**Sequential Replacements in an 83-Residue Minibinder for a STAS/SEC14 Domain-Containing Protein**

The target was a STAS/SEC14 domain-containing protein from Alphaproteobacteria.

Target sequence: MNTSPDGSIVRRDTPRPDLIAFEIKDKITRPDIEWMSAIADGAMTAHGTIDMLLIMSHYEGSELGARFDGYATGVMARSVAHIRHYVVVGAPAFARAMITLSGAVLPVETKTFDLSEEAEAWAYLAKAGPAKA

Starting binder sequence: MEEELEGLTDEARDEIEEKLAELLAAFYVAEGVSLKEYRDLRNAGASDEELRKALEQIIDEAYWFMDWFSAVAIQLIEEARRQ

Predicted starting complex, target first:
Amino acid sequence: MNTSPDGSIVRRDTPRPDLIAFEIKDKITRPDIEWMSAIADGAMTAHGTIDMLLIMSHYEGSELGARFDGYATGVMARSVAHIRHYVVVGAPAFARAMITLSGAVLPVETKTFDLSEEAEAWAYLAKAGPAKA
Amino acid sequence: MEEELEGLTDEARDEIEEKLAELLAAFYVAEGVSLKEYRDLRNAGASDEELRKALEQIIDEAYWFMDWFSAVAIQLIEEARRQ
């Protein structure tokens, strides 16, 4: 079980190595974002293309320092070409809107689920086979 | 082999502008809704804590926008350069 430096993010077990899942349980700090970014970066390097699941069970926003982190921003930018499915459970309304609109213009297949629909999110990703390179 | 790199084609530039404009328009509308919600709370006499959380939401939305706008912009430019 992997927990971020300040405890706000937990890595969830998945049925395949090219599916990376995180649960956000509290306000995100810079060390948390860097930790999550490093795992995503390593997975993209190892697999070429990955799926991601983000479960926002108790999202309290981010600290200012977390959002101006150059490393995390660089990983986010690079991830657009390497994520096949980007699935978010329990996103706030604005985040759902941005994810949906971005999915319309990016090669990433985005999907959002209510917090009560976590099981459906796992089922959606289970139907996908290994991600393409 | 070292050729003088030209700028992006007109078609590529048009596509980048169109996609980024879509995200900007969506952000403009969404922030307007969030600002209205903040104003409604303030007019209703909401507590300092409620107002702070509503303002933090507006700021958090700007951070989500910056992340996605940056990602889209970089990807579109890189795709245009790879053809």

Every structure and outcome reported here was computed; none was measured by experiment.

Design 1. L23→H, E61→R and A71→T: binding was predicted to deteriorate versus the starting design, which stayed the current lead. L23 sits in the binder's helix 1, E61 and A71 in helix 2. Neither version was placed confidently on the target, so no contacts can be compared. The replacements put a polar ring where there was an aliphatic chain, reversed a charge and enlarged a small residue; which of them did the harm is unresolved.

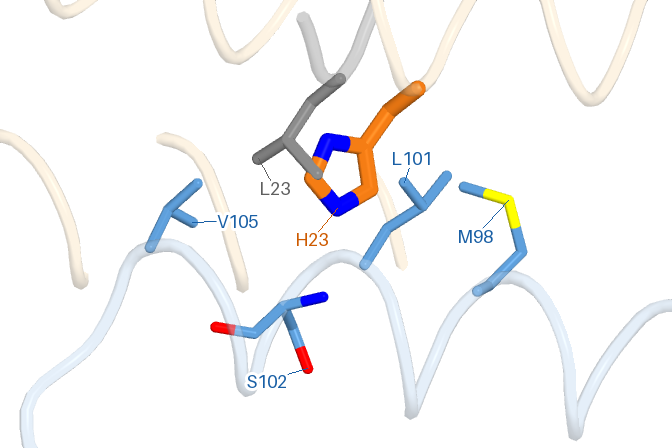
Close-up of L23→H, with the old side chain in gray, the new one in orange and target residues M98, L101, S102 and V105 in blue. In every panel, a dashed line is a polar contact in that particular model; only those that persist from model to model count as bonds in the text.

Design 2. It was through Y63→D and Q75→F, both in helix 2, that the binder was modified, and its predicted affinity for the target fell. The lead was unchanged. One replacement traded an aromatic ring for a negative charge, and the other a polar amide for a bulky aromatic. Without a reliable pose before or after, the loss cannot be tied to either.

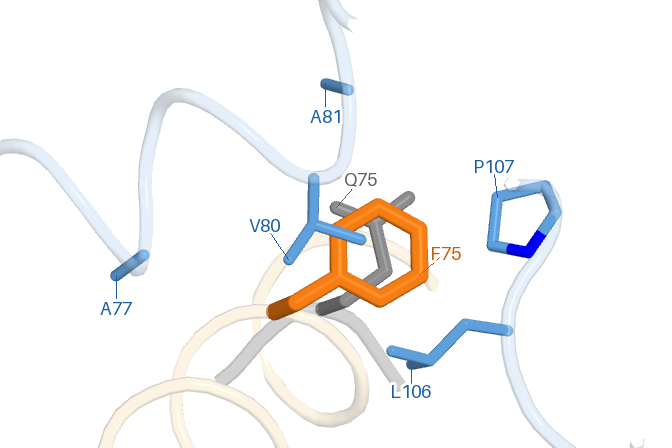
Close-up of Q75→F, with target residues A77, V80, A81, L106 and P107.

Design 3. The K19→F, W64→T, V72→L variant's affinity for the target was estimated to be lower than that of the current lead, which was kept. K19 lies in helix 1, W64 and V72 in helix 2. The largest chemical change was at 64, where a broad aromatic became a small hydroxyl side chain. Losing that surface may have contributed, but the interface was not resolved well enough to show it.

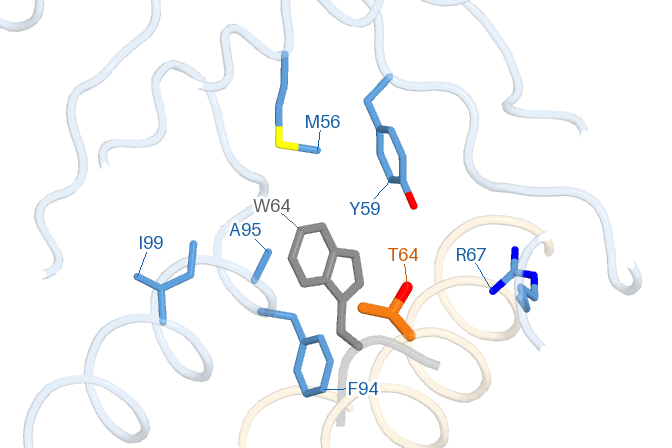
Close-up of W64→T, with target residues M56, Y59, R67, F94, A95 and I99.

Design 4. E61→I, W68→A and V72→I: binding was predicted to deteriorate versus the current lead, and none of the three was carried forward. All lie in helix 2. They removed a negative charge, cut a large aromatic down to a methyl group and slightly lengthened an aliphatic side chain. The uncertain placement of both versions leaves the cause open.

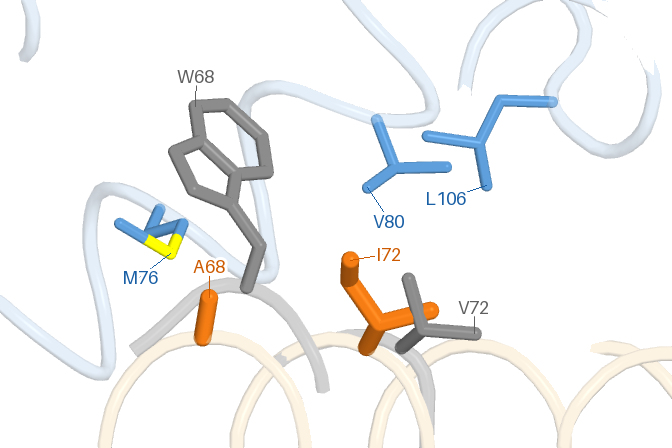
Close-up of W68→A and V72→I, with the old binder laid onto the new pose and target residues M76, V80 and L106.

Design 5. It was through A30→V, E61→L and Y63→Q that the binder was modified, and its affinity for the target was predicted to fall. The lead stood. A30 is in helix 1, the other two in helix 2. Position 61 again lost its charge to an aliphatic side chain, while 63 lost its aromatic ring. No dependable contacts were available to separate these effects.

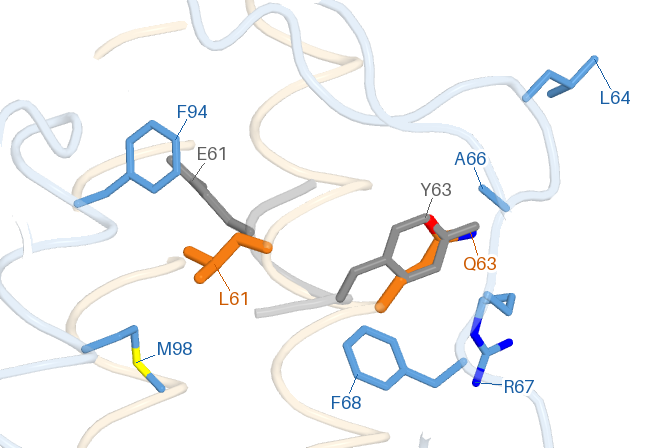
Close-up of Y63→Q and E61→L, with target residues L64, A66, R67, F68, F94 and M98.

Design 6. The W64→F, D67→P, Q75→E variant's affinity for the target was estimated to be lower than that of the current lead, so the lead did not change. All three positions are in helix 2. Proline is a poor fit inside a helix because it disrupts the regular backbone, a plausible reason for the loss, though the other two replacements could also have contributed.

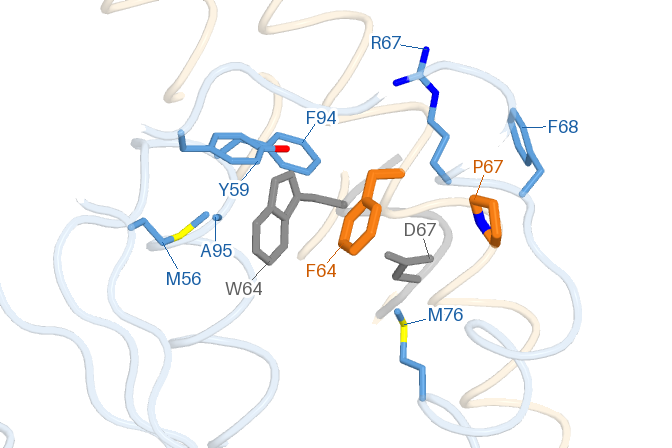
Close-up of W64→F and D67→P, with target residues M56, Y59, R67, F68, M76, F94 and A95.

Design 7. L23→E, F65→L and W68→F: binding was predicted to deteriorate versus the current lead, which remained in place. Helix 1 gained a negative charge at 23 in place of an aliphatic side chain, while helix 2 lost a ring at 65 and exchanged one aromatic for a smaller one at 68. With neither pose trustworthy, the contacts offer no explanation.

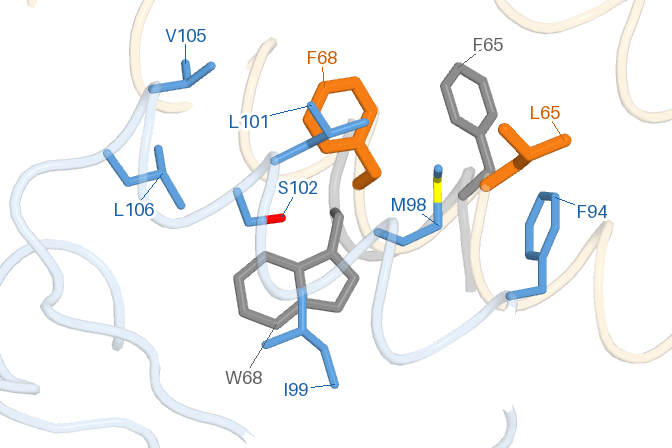
Close-up of W68→F and F65→L, with target residues F94, M98, I99, L101, S102, V105 and L106.

Design 8. It was through L23→H, V72→S and Q75→E that the binder was modified, and its predicted affinity for the target declined. The lead was retained. Position 23 is in helix 1, 72 and 75 in helix 2. Each replacement made its side chain more polar or more charged. That shared shift may have weakened greasy contacts, but no confident interface was there to confirm it.

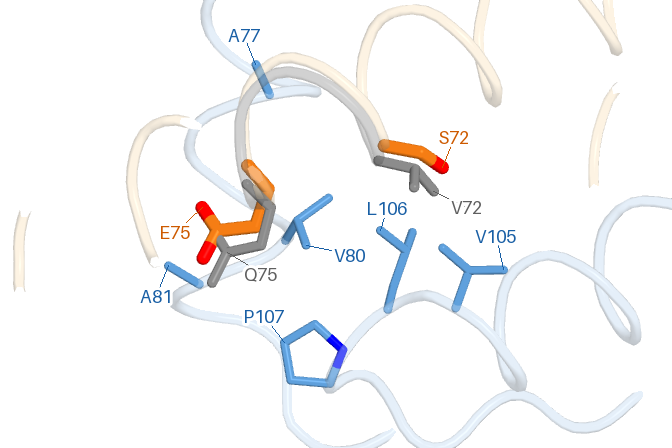
Close-up of Q75→E and V72→S, with target residues A77, V80, A81, V105, L106 and P107.

Design 9. The Y63→F, D67→P variant's affinity for the target was estimated to be lower than that of the current lead, and the starting design was kept. Both positions are in helix 2. Y63→F removed only a hydroxyl, whereas D67→P removed a charge and put proline into the helix. The second is the more drastic change, but neither was tested alone and no pose was secure.

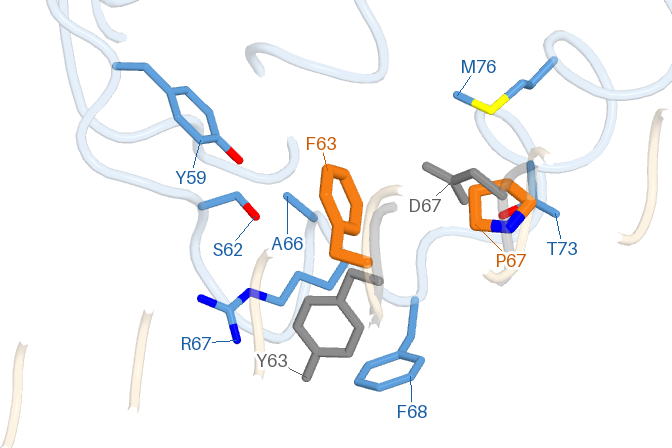
Close-up of Y63→F and D67→P, with target residues Y59, S62, A66, R67, F68, T73 and M76.

Design 10. V29→I and W68→N: binding was predicted to improve by a large margin over the current lead, and both replacements were carried forward. The binder now had a confident pose. In helix 2, N68 packed against target residues M98 and S102 and hydrogen-bonded to S102. I29, in helix 1, made no steady contact. The compact, polar asparagine probably suited the serine better than tryptophan did, although the two replacements were not separated.

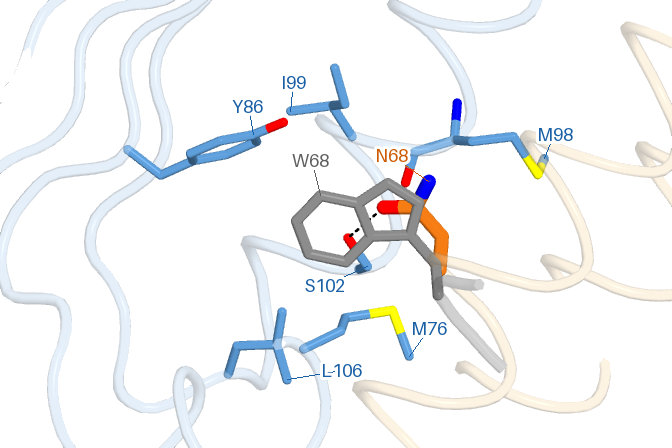
Close-up of W68→N, with target residues M76, Y86, M98, I99, S102 and L106.

Design 11. It was through I16→L and W64→Y that the binder was modified, and its predicted affinity for the target fell sharply. The lead from design 10 stood. In helix 1, residue 16 packed on target V105 before and after. In helix 2, Y64 kept tryptophan's hydrogen bond to target Y59 and its packing on Y59, F94 and A95, but lost M56. Binder F65 also lost F94, while binder M66 gained packing on target F68. The smaller ring may explain part of the loss; the modest contact changes do not fully account for its size.

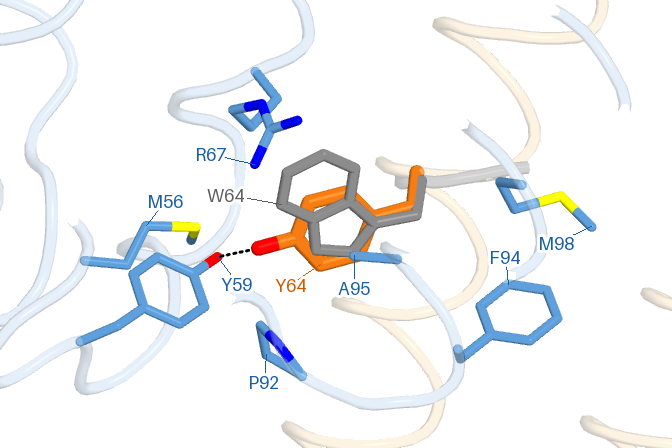
Close-up of W64→Y, with target residues M56, Y59, R67, P92, F94, A95 and M98.

Design 12. The L23→E, F27→N, S70→D variant's affinity for the target was estimated to be far lower than that of the current lead, which was kept. In helix 1, L23 had packed on target M98 and L101, and F27 on F94. S70, in helix 2, had no steady contact. The confident pose disappeared. Placing a charge and a polar amide against hydrophobic target residues is a likely cause, with the share of each replacement unknown.

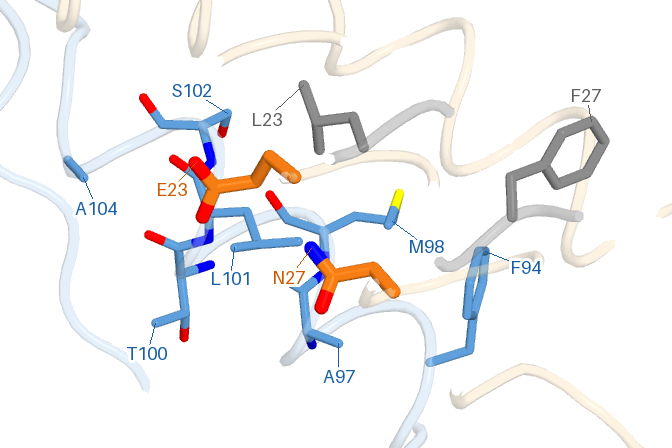
Close-up of L23→E and F27→N, with the variant laid onto the earlier design's pose and target residues F94, A97, M98, T100, L101, S102 and A104.

Design 13. E22→K, W64→F and N68→W: binding was predicted to deteriorate severely versus the current lead, so all three were dropped. E22, in helix 1, had made only slight contact with target L101. In helix 2, W64 had hydrogen-bonded to target Y59, and N68 to S102. No confident pose survived. Phenylalanine's side chain cannot form such a hydrogen bond, which may have mattered, but the return of tryptophan at 68 is an equally open explanation.

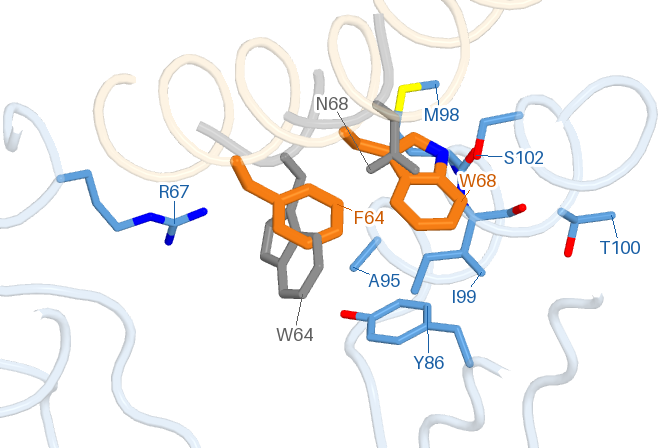
Close-up of W64→F and N68→W, with the variant laid onto the earlier design's pose and target residues R67, Y86, A95, M98, I99, T100 and S102.

Design 14. It was through R52→F, I59→Q and Q75→L, all in helix 2, that the binder was modified, and its affinity for the target was predicted to rise. This design became the current lead. R52 had sat near the like-charged target K27; F52 touched that lysine only lightly. Q59 kept I59's packing on target L64 and added a hydrogen bond to the backbone of S62. L75 still packed on L106 but no longer on P107. Relief of charge repulsion and the new hydrogen bond are both plausible contributors, and the gain cannot be divided among the three.

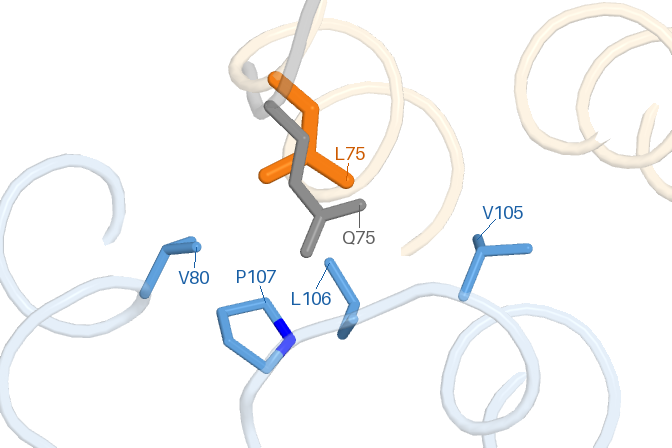
Close-up of Q75→L, with target residues V80, V105, L106 and P107.

Design 15. The E2→S, Q59→K variant's affinity for the target was estimated to be far lower than that of the current lead, which was retained. E2, in a loop, had made no steady contact. Q59, in helix 2, had hydrogen-bonded to the backbone of target S62 and packed on L64. The confident pose was lost. A positively charged lysine may have suited this spot less well than the neutral amide, though E2→S was changed alongside it.

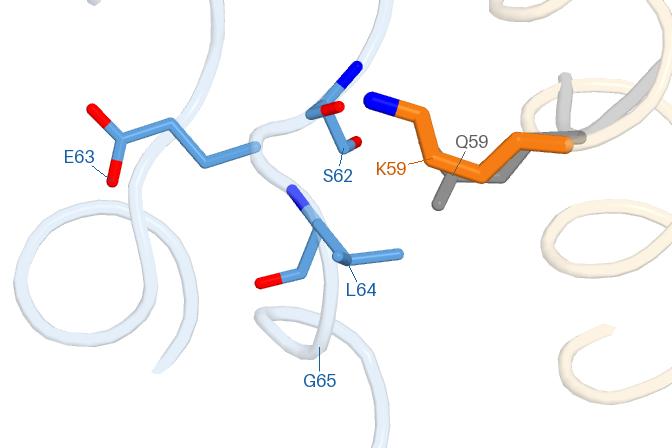
Close-up of Q59→K, with the variant laid onto the earlier design's pose and target residues S62, E63, L64 and G65.

Design 16. Q57→I, D67→N and L75→Q: binding was predicted to deteriorate greatly versus the current lead, and design 14 kept its place. All three lie in helix 2. D67 had formed a salt bridge with target R67 and packed on M76; the neutral N67 only grazed T73. Q75 made light contact with V105, L106 and P107. Residue 57 had no steady contact in either version. The pose shifted: binder D60 gained a salt bridge with target R67, but K19 lost L101, and Y63 lost S62 and its hydrogen bond to the backbone of G65. Loss of the charge at 67 is a reasonable partial explanation.

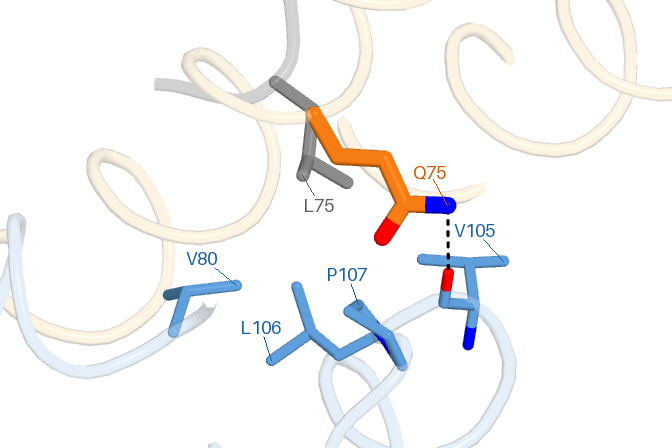
Close-up of L75→Q, with target residues V80, V105, L106 and P107.

Design 17. It was through D67→N and L75→Q, without the change at 57, that the binder was modified, and its predicted affinity for the target fell, though less severely than in design 16. The lead was unchanged. N67 kept the packing on target M76 but lost the salt bridge with R67. Q75 packed on L106 and P107. Q59 gained hydrogen bonds to the backbones of E63 and G65, while Y63 again lost its contacts with S62 and G65. The missing charge pair probably contributed. The comparison with design 16 suggests that Q57→I added to the harm there, although its own contacts do not show how.

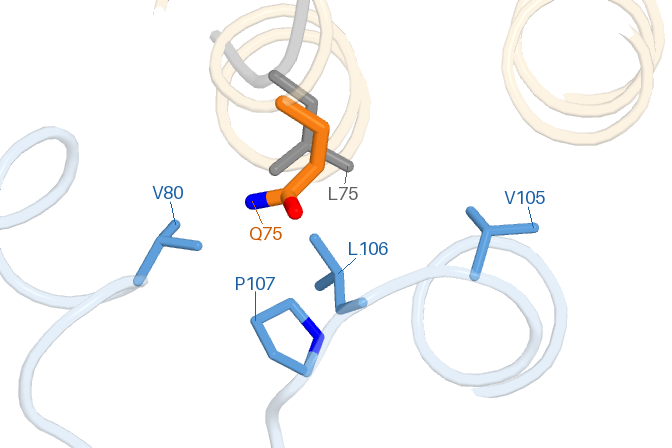
Close-up of L75→Q, with target residues V80, V105, L106 and P107.

The best design overall was design 14, predicted to bind far better than the starting design. It carried V29→I, R52→F, I59→Q, W68→N and Q75→L.

Final binder sequence: MEEELEGLTDEARDEIEEKLAELLAAFYIAEGVSLKEYRDLRNAGASDEELFKALEQIQDEAYWFMDNFSAVAILLIEEARRQ

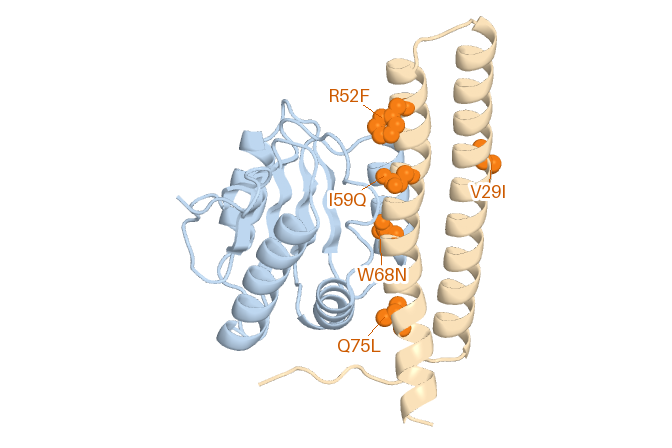
The whole final complex, with the target in pale blue, the binder in pale orange and the side chains that differ from the start as orange spheres.

For this target, the predictions favored a two-helix binder that set hydrophobic side chains against the target's greasy helices and placed polar groups at a few specific partners. In helix 1, L23 covered target M98 and L101, and F27 covered F94; every design with a polar or charged residue at either position did worse, always alongside other changes. In helix 2, W64 combined broad packing with a hydrogen bond to target Y59, and threonine, phenylalanine and tyrosine all accompanied losses there. V72 packed on S102, V105 and L106, and neither larger aliphatics nor serine brought a gain.

Polar positions needed closer matching. The predictions favored asparagine at 68, beside target S102, over the tryptophan, alanine and phenylalanine versions; glutamine at 59, near the S62 backbone, over lysine; and a negative charge at 67, facing target R67, over asparagine or proline. Y63 was also best left alone. Leucine at 75 belonged to the best design, but its own contribution was never isolated. What to avoid, on these predictions, is charge against the M98, L101 and F94 surface, positive charge near target K27, and proline within helix 2. Since most replacements were tested in groups, these remain preferences rather than proven rules.